Mutants of a minibinder against a ketosteroid isomerase homolog

The target was a ketosteroid isomerase homolog from Parapedobacter.

Target sequence: MKTFYSLITLVGLVACNPQGQEGASTIERTVEAFRQALVDADTAALERLTAASLSYGHSSGIVESKEEFIRTLATGASNFLSIRLSDQQITTSGDVAIVRHQLEAETADAGKDPATIRLQVMTVWQRADGQWKLLARQAVR

Starting binder sequence: NILDLDLTNEELRTILEIAVAKLKKLKKKLKKEEKKGHHHNHHLKKEIKRVKSIVSELNDYFGFV

Computed backbone of the complex, before any changes:
Amino acid sequence: MKTFYSLITLVGLVACNPQGQEGASTIERTVEAFRQALVDADTAALERLTAASLSYGHSSGIVESKEEFIRTLATGASNFLSIRLSDQQITTSGDVAIVRHQLEAETADAGKDPATIRLQVMTVWQRADGQWKLLARQAVR
Amino acid sequence: NILDLDLTNEELRTILEIAVAKLKKLKKKLKKEEKKGHHHNHHLKKEIKRVKSIVSELNDYFGFV
Repeated sequence: MKTFYSLITLVGLVACNPQGQEGASTIERTVEAFRQALVDADTAALERLTAASLSYGHSSGIVESKEEFIRTLATGASNFLSIRLSDQQITTSGDVAIVRHQLEAETADAGKDPATIRLQVMTVWQRADGQWKLLARQAVR
Repeated sequence: NILDLDLTNEELRTILEIAVAKLKKLKKKLKKEEKKGHHHNHHLKKEIKRVKSIVSELNDYFGFV
């Protein structure tokens, strides 16, 4: 006779883990994910990584909306075989980041032979709910 | 030339998207015919070259870089 009390003290998750919240995408990881999504033409990743109001400027002066940008990659009208980013500079102001880099890419756009391109790129990112989304991009030669 | 037709960028983009889709279909058709051993594909190859030329010109105009 006598009931055993198994006091399982479930220590509540006091996860004051700054690394857990900083485990959300940094701007550096977000830029890399975007580079990879361009190479893969990963439309699901491109949807997640871009703002609804995206303004995507090409060195030609043509500007695409989010829907146009994603269709251009999805159709293969623009096709990156590889992208290398260099000389990356990041400026952060609150929930806005400006990222500049040189871009060197191998391309095989629809109807064209493979080529190498080199660009100077500025991207503007906005953080919401711990996630950076591309708001604007402009490239120049 | 297509750029001489006084079309808007929106119209040219629509034409580009149609032409890219057509080019993909034609290339798939050629690959199927060659896999079947059908090698007399002169008309199909000429159509591919015409559509490819349209795609190339519009891509050069848009400069998606």

All structures and binding effects described here were predicted by computation, and none was measured.

1. The first mutant was K24R/F64L. In the starting binder, Lys24 in helix 1 hydrogen-bonded to the backbone of target Thr75, and Phe64 in the C-terminal tail lay against target His58, Glu64, Thr72 and Ala77. Predicted binding was much weaker than for the starting design. No reliable binding pose emerged, possibly because the aromatic ring was lost, although the two replacements could not be separated.

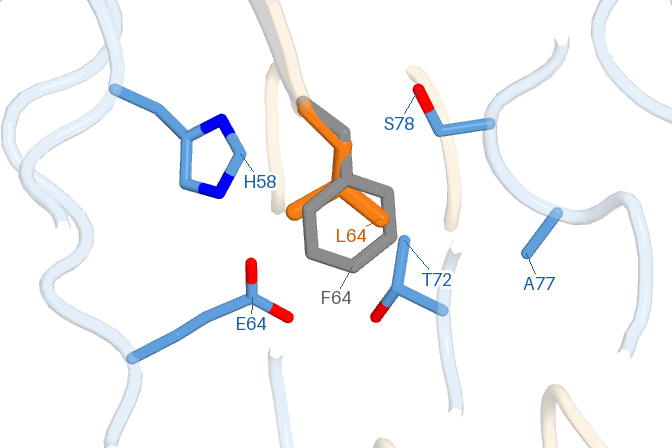
F64L near target His58, Glu64, Thr72 and Ala77, with the old side chain in gray, the new one in orange and target residues in blue. Dashes in these pictures mark polar contacts in a single prediction; a bond that most other predictions lack is treated as absent in the text.

2. F64T alone put a small polar side chain where the binder's ring had met target His58, Glu64, Thr72 and Ala77. This greatly weakened predicted binding, and the binder could not be placed with confidence. Threonine probably covered too little of that surface.

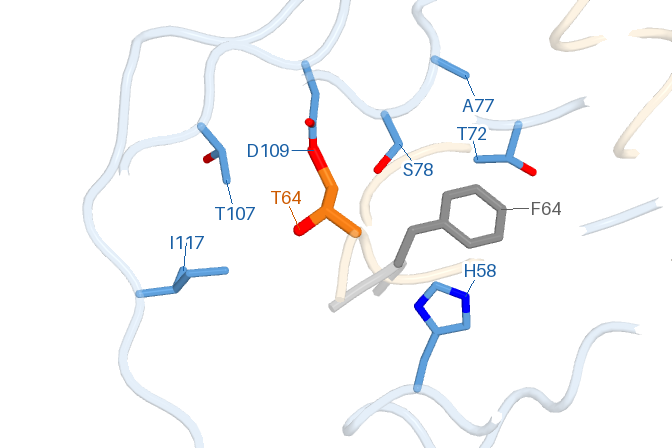
F64T with target His58, Thr72, Ala77 and Ser78.

3. R13M/L23Q/K24N changed the binder's first helix. Arg13 had formed a salt bridge with target Glu64, packed against Glu68 and hydrogen-bonded to Thr72, while Leu23 had grazed target Gly111 and Lys24 had reached the target backbone at Thr75. The mutant had much weaker predicted binding and no dependable pose. Methionine cannot reproduce arginine's polar interactions, which may have contributed.

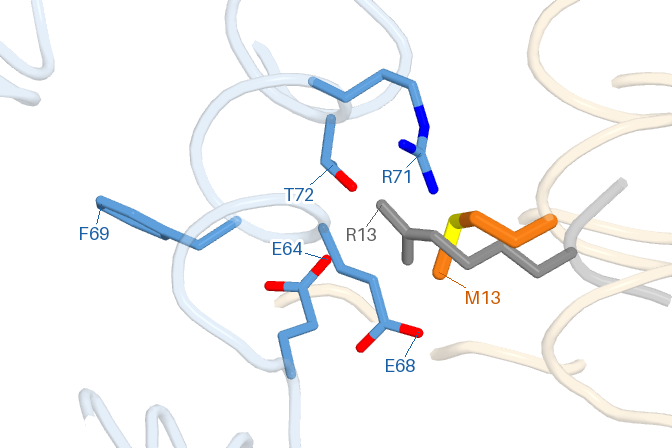
R13M with target Glu64, Glu68, Arg71 and Thr72.

4. L23N/V65W replaced the binder's marginal Leu23 and its terminal Val65, which packed against target Ile117 and Leu119 and used its backbone to hydrogen-bond with target His58, Ser59 and Arg137. Predicted binding was weaker. Trp65 kept the backbone bonds and the Ile117 contact and gained a hydrogen bond to target Asp109, but lost Leu119; Asn23 made no lasting contact. The bulky indole may have fitted poorly, though its effect was not isolated.

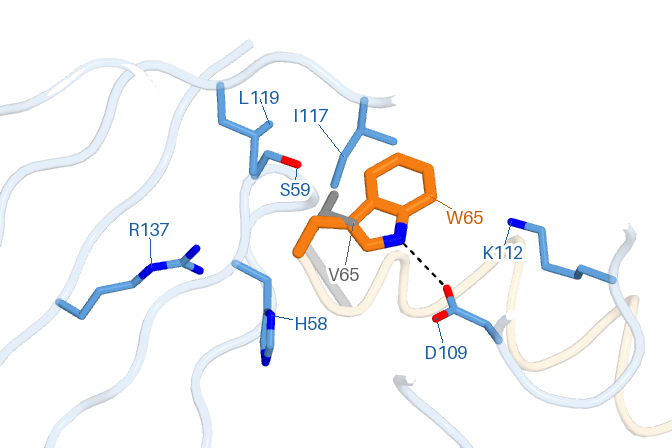
V65W with target His58, Ser59, Asp109, Ile117, Leu119 and Arg137.

5. R13N/V55R exchanged binder Arg13, the partner of target Glu64, Glu68 and Thr72, along with Val55 in helix 2, which rested on target Ala110 and Gly111. Much weaker predicted binding followed, with no trustworthy pose. Asparagine is uncharged and was probably too short to stand in for Arg13, while arginine at position 55 may have crowded the target loop.

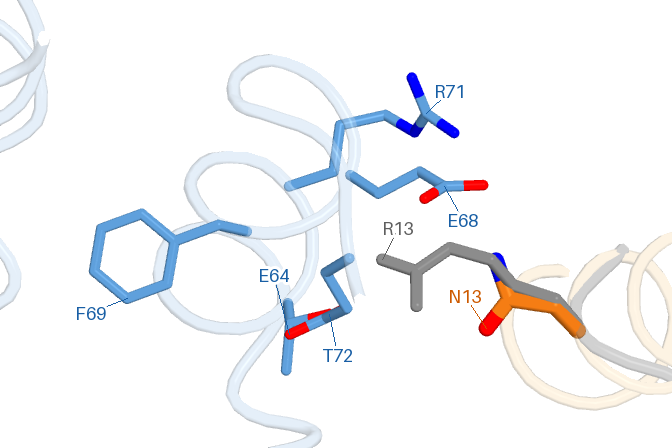
R13N laid onto the earlier design's pose, with target Glu64, Glu68, Arg71 and Thr72.

6. V55I added one carbon to the binder side chain touching target Ala110 and Gly111. Predicted binding became weaker, and the pose was uncertain. Because alanine and glycine let a helix approach the target backbone closely, there may have been little room for anything larger than valine.

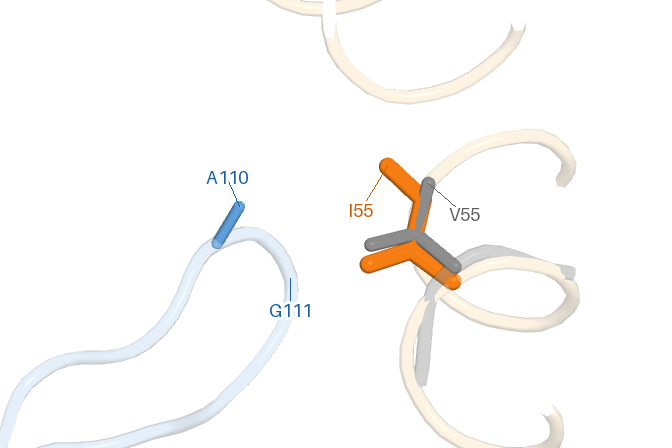
V55I beside target Ala110 and Gly111.

7. E17A/Y61F altered binder Glu17 in helix 1, which packed against target Arg71 and formed a salt bridge with it, and binder Tyr61, which only brushed target Ser60. The pair gave weaker predicted binding and could not be positioned reliably. Loss of the salt bridge seemed the likelier cause, given how little Tyr61 touched.

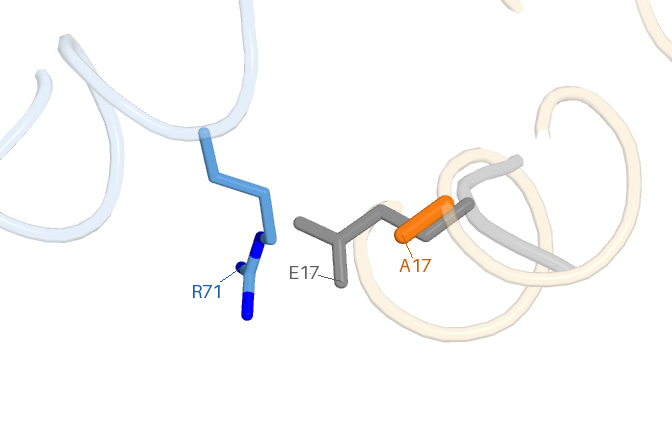
E17A opposite target Arg71.

8. In N9D/L23F/F64A, binder Asn9 and Leu23 had made only glancing contact with target Ile62 and Gly111, respectively, whereas Phe64 had covered the patch around target His58 and Thr72. Predicted binding was far weaker, and no credible pose was found. Cutting the ring back to a methyl group was a plausible cause, in line with F64T.

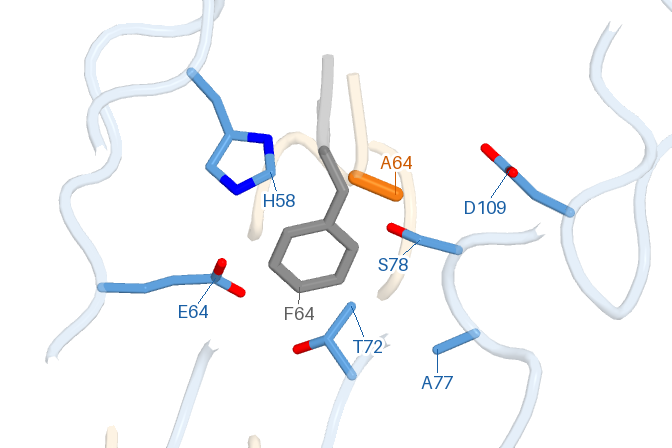
F64A with target His58, Glu64, Thr72 and Ala77.

9. R13Y/V20K/K24T ran along the contact face of binder helix 1, where Arg13 paired with target Glu64, Val20 lay against target Thr75 and Ala110, and Lys24 bonded to the Thr75 backbone. The result was much weaker predicted binding without a settled pose, so the starting sequence remained the best design so far. Lost polar bonds, or a charge placed at a packing position, could have been responsible.

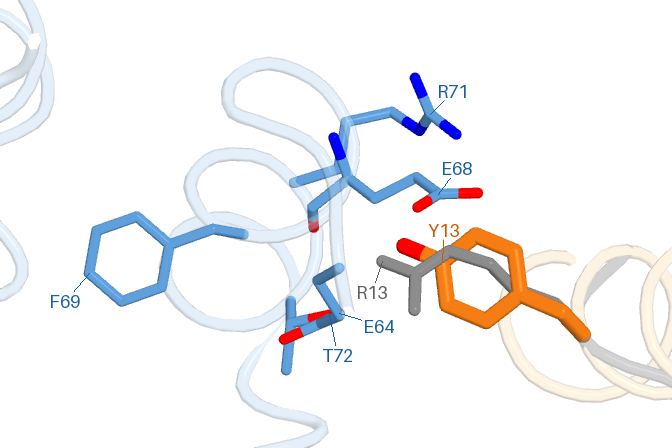
R13Y laid onto the earlier design's pose, with target Glu64, Glu68, Arg71 and Thr72.

10. V20I enlarged the binder side chain that touched target Thr75 and Ala110. Predicted binding was much stronger, and this mutant became the best design so far. Ile20 packed against target Ala77 and Ala110, and binder Asn59 also gained packing with Ala77. The extra carbon probably filled space between the two target loops, whose alanines suit a nonpolar partner.

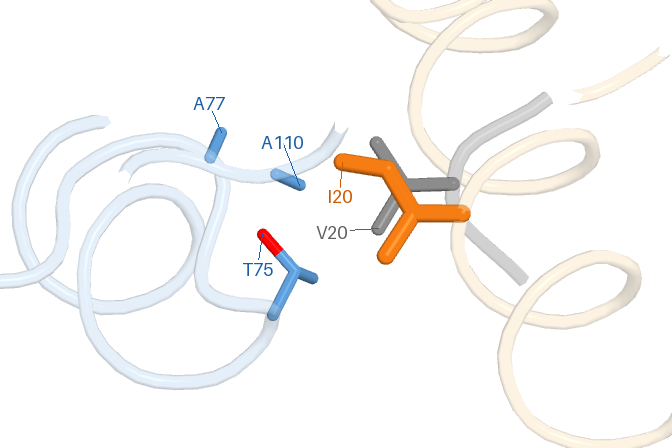
V20I with target Thr75, Ala77 and Ala110.

11. F64E, made on the V20I background, introduced a carboxylate where the binder's ring had contacted target His58, Glu64, Thr72 and Ala77. It made predicted binding much weaker. The new glutamate instead lay against target Ile117 and bonded through its backbone to target Ser59, while binder Gly63 lost its hydrogen bond to target Ser60. The tail appeared to have shifted, perhaps because a charged group could not replace the ring's packing.

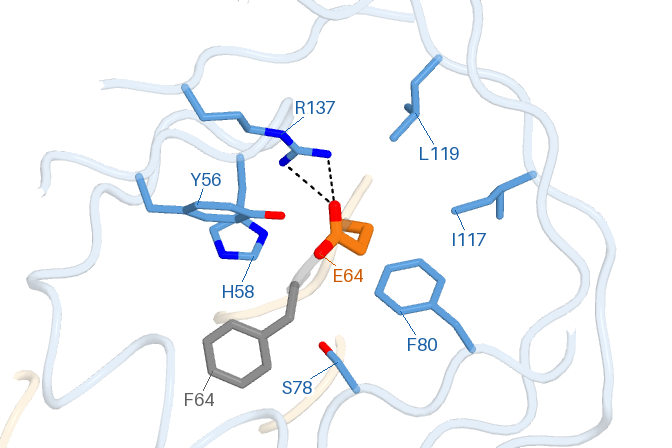
F64E with target His58, Ser78, Ile117, Leu119 and Arg137.

12. N59Y replaced binder Asn59 in helix 2, which hydrogen-bonded to the backbones of target Ala77 and Ala110 and also packed against Ala77. Relative to the best design so far, predicted binding was much weaker. The pose was unresolved, and tyrosine may simply have been too large for the space between these loops.

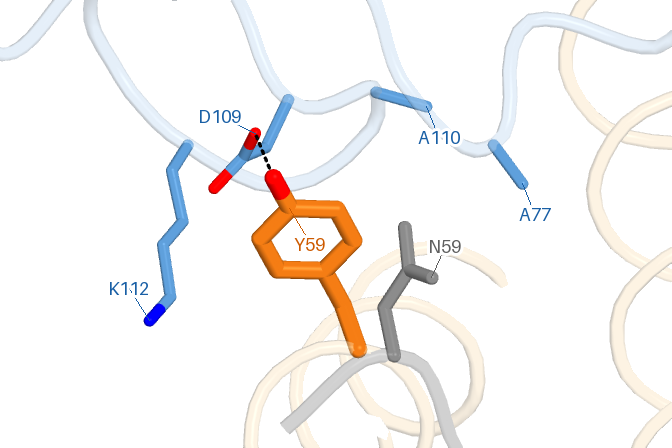
N59Y with target Ala77, Asp109, Ala110 and Lys112.

13. I20V/F64I restored valine at the binder position touching target Ala77 and Ala110, and put isoleucine in place of the ring beside target His58 and Thr72. Predicted binding came out much weaker, with no reliable placement. The reversal undid an earlier gain, so any additional cost of Ile64 could not be judged.

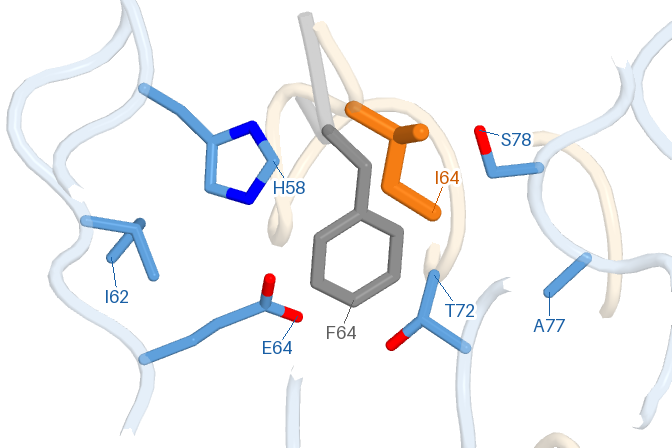
F64I with target His58, Ile62, Glu64, Thr72 and Ala77.

14. K52R/F64D changed binder Lys52, which leaned on target Gly111 from helix 2, and Phe64 on the patch around target His58. This combination had far weaker predicted binding. Arg52 kept its contact and added a salt bridge to target Asp113. Asp64 moved against target Ile117 and Leu119, pairing with Arg141 but approaching the like-charged Asp109, and binder Val65 lost its packing with Ile117. The new salt bridges apparently did not offset the missing ring and rearranged tail.

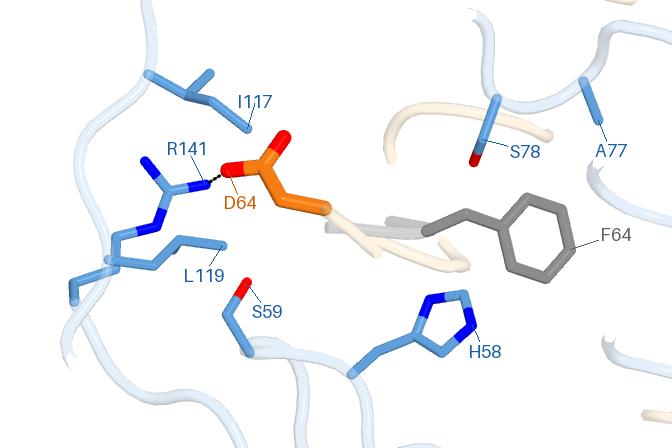
F64D with target His58, Ser59, Ile117, Leu119 and Arg141.

15. L30E/N59V replaced binder Leu30, a helix 1 residue with no persistent target contact, and Asn59, which bonded to the backbones of target Ala77 and Ala110. Predicted binding was stronger, and both replacements were carried forward. Val59 packed against target Asp109 and Lys112, binder Ser56 gained a hydrogen bond to Lys112, and Glu30 stayed out of steady contact. Compact nonpolar packing may have compensated for the lost asparagine bonds, although Glu30 could also have contributed.

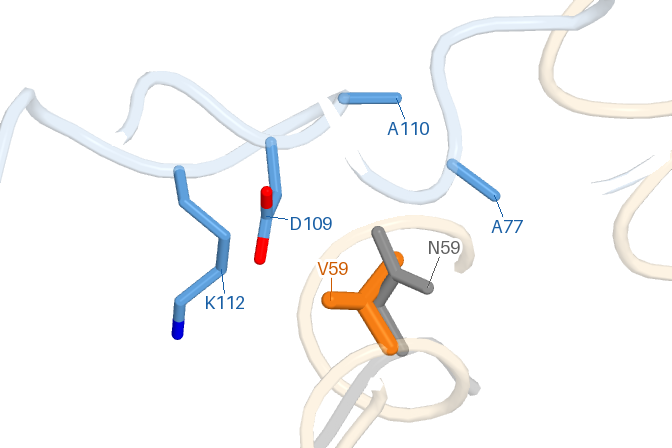
N59V with target Ala77, Asp109, Ala110 and Lys112.

16. N9I/G63E/F64L involved binder Asn9, which skimmed target Ile62; Gly63, whose backbone bonded to target Ser60; and Phe64, which contacted target His58, Glu64, Thr72, Ala77 and Ser78. The mutant showed weaker predicted binding. Ile9 remained marginal, and Glu63 packed against Ser60 and formed a salt bridge with target Arg141. Leu64 made a backbone bond to Ser78 but packed only against His58 and Thr72, suggesting that it was an incomplete substitute for the ring.

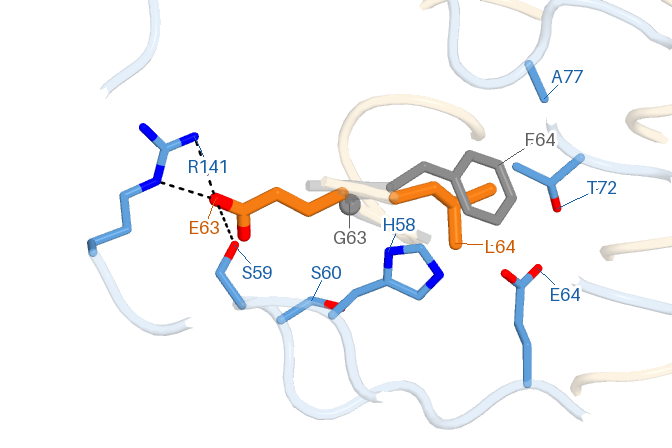
G63E/F64L with target His58, Ser60, Thr72 and Arg141.

17. D6G/E10K/V65S changed binder Asp6 and Glu10, neither in steady contact with the target, and Val65, which packed against target Ile117 and made backbone bonds to target His58 and Ser59. Stronger predicted binding made this the best design so far. Ser65 gave up the packing but kept those bonds, added a backbone bond to target Arg137, and hydrogen-bonded to target Ser59 and Arg141. A small hydroxyl side chain probably suited these polar neighbours, but the gain could not be assigned to one replacement.

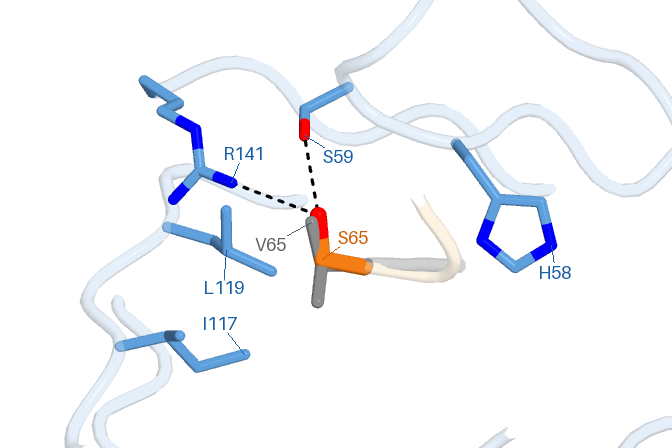
V65S with target His58, Ser59, Ile117 and Arg141.

18. T8S/K35E affected binder Thr8 in the N-terminal loop and Lys35 in helix 1, neither of which touched the target consistently. Predicted binding was essentially unchanged, and the replacements were not kept. The new residues also lacked steady contacts, which probably explained the neutral result.

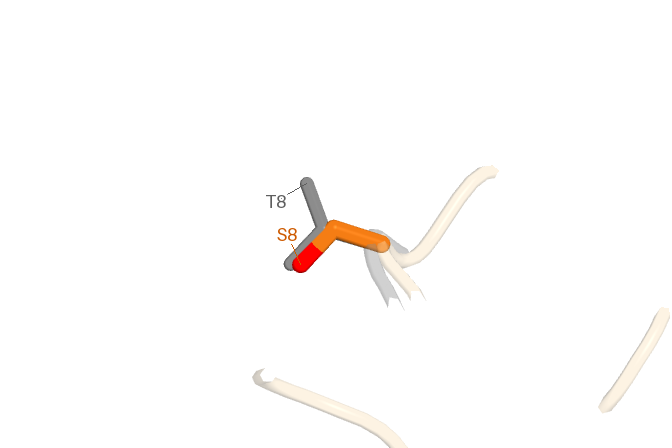
T8S, with no target residue close enough to be drawn.

19. E17M put an uncharged side chain of similar length in place of binder Glu17, the packing and salt-bridge partner of target Arg71. Predicted binding was much weaker, and no dependable pose remained. Together with the mutant containing E17A, this suggested that the negative charge mattered and that length alone was insufficient.

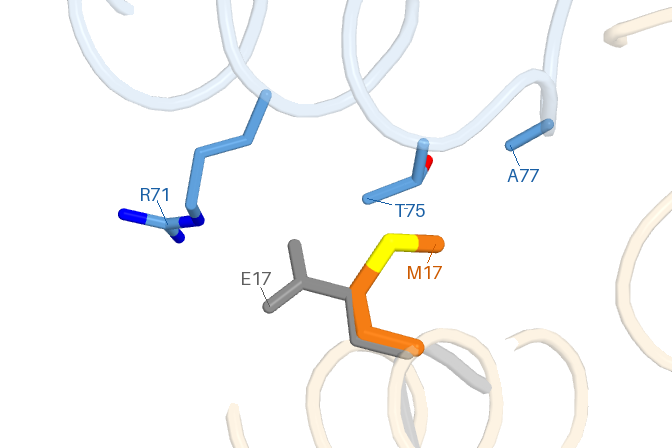
E17M laid onto the earlier design's pose, with target Arg71, Thr75 and Ala77.

The best design overall was mutant 17, carrying D6G/E10K/V20I/L30E/N59V/V65S. Its predicted binding was much stronger than that of the starting design, and its interface was modelled with confidence.

Final binder sequence: NILDLGLTNKELRTILEIAIAKLKKLKKKEKKEEKKGHHHNHHLKKEIKRVKSIVSELVDYFGFS

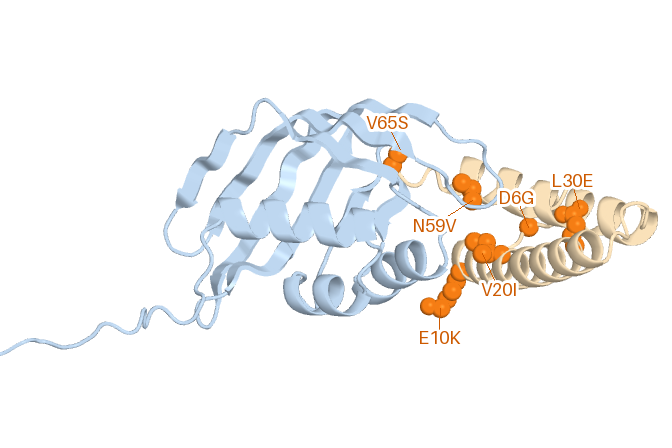
The whole final complex, with the target in pale blue, the binder in pale orange and side chains that differ from the start as orange spheres.

Against this target, the predictions favored an interface shared among two binder helices and the tail. In helix 1, they favored isoleucine at position 20 against target Thr75, Ala77 and Ala110, the only gain traced to a single replacement, and an acidic residue at 17 opposite target Arg71. Binder Arg13, paired with target Glu64, and Lys24, bonded to the target Thr75 backbone, also appeared worth keeping, although both were changed only in combinations.

In helix 2, the predictions favored compact side chains against the target loop from Asp109 to Lys112, with valine at binder positions 55 and 59. Around them, binder Lys52 packed against target Gly111, and binder Ser56 and Asp60 engaged target Lys112. In the tail, they favored aromatic Phe64 on the surface around target His58, Thr72 and Ala77, with backbone hydrogen bonds from neighbouring residues to target His58, Ser59, Ser60 and Arg137, and probably a small polar residue at binder position 65.

The predictions disfavored larger side chains at binder positions 55 and 59, and possibly 65, as well as loss of charge at 13 or 17. Every mutant lacking Phe64 had weaker predicted binding, even when new salt bridges formed.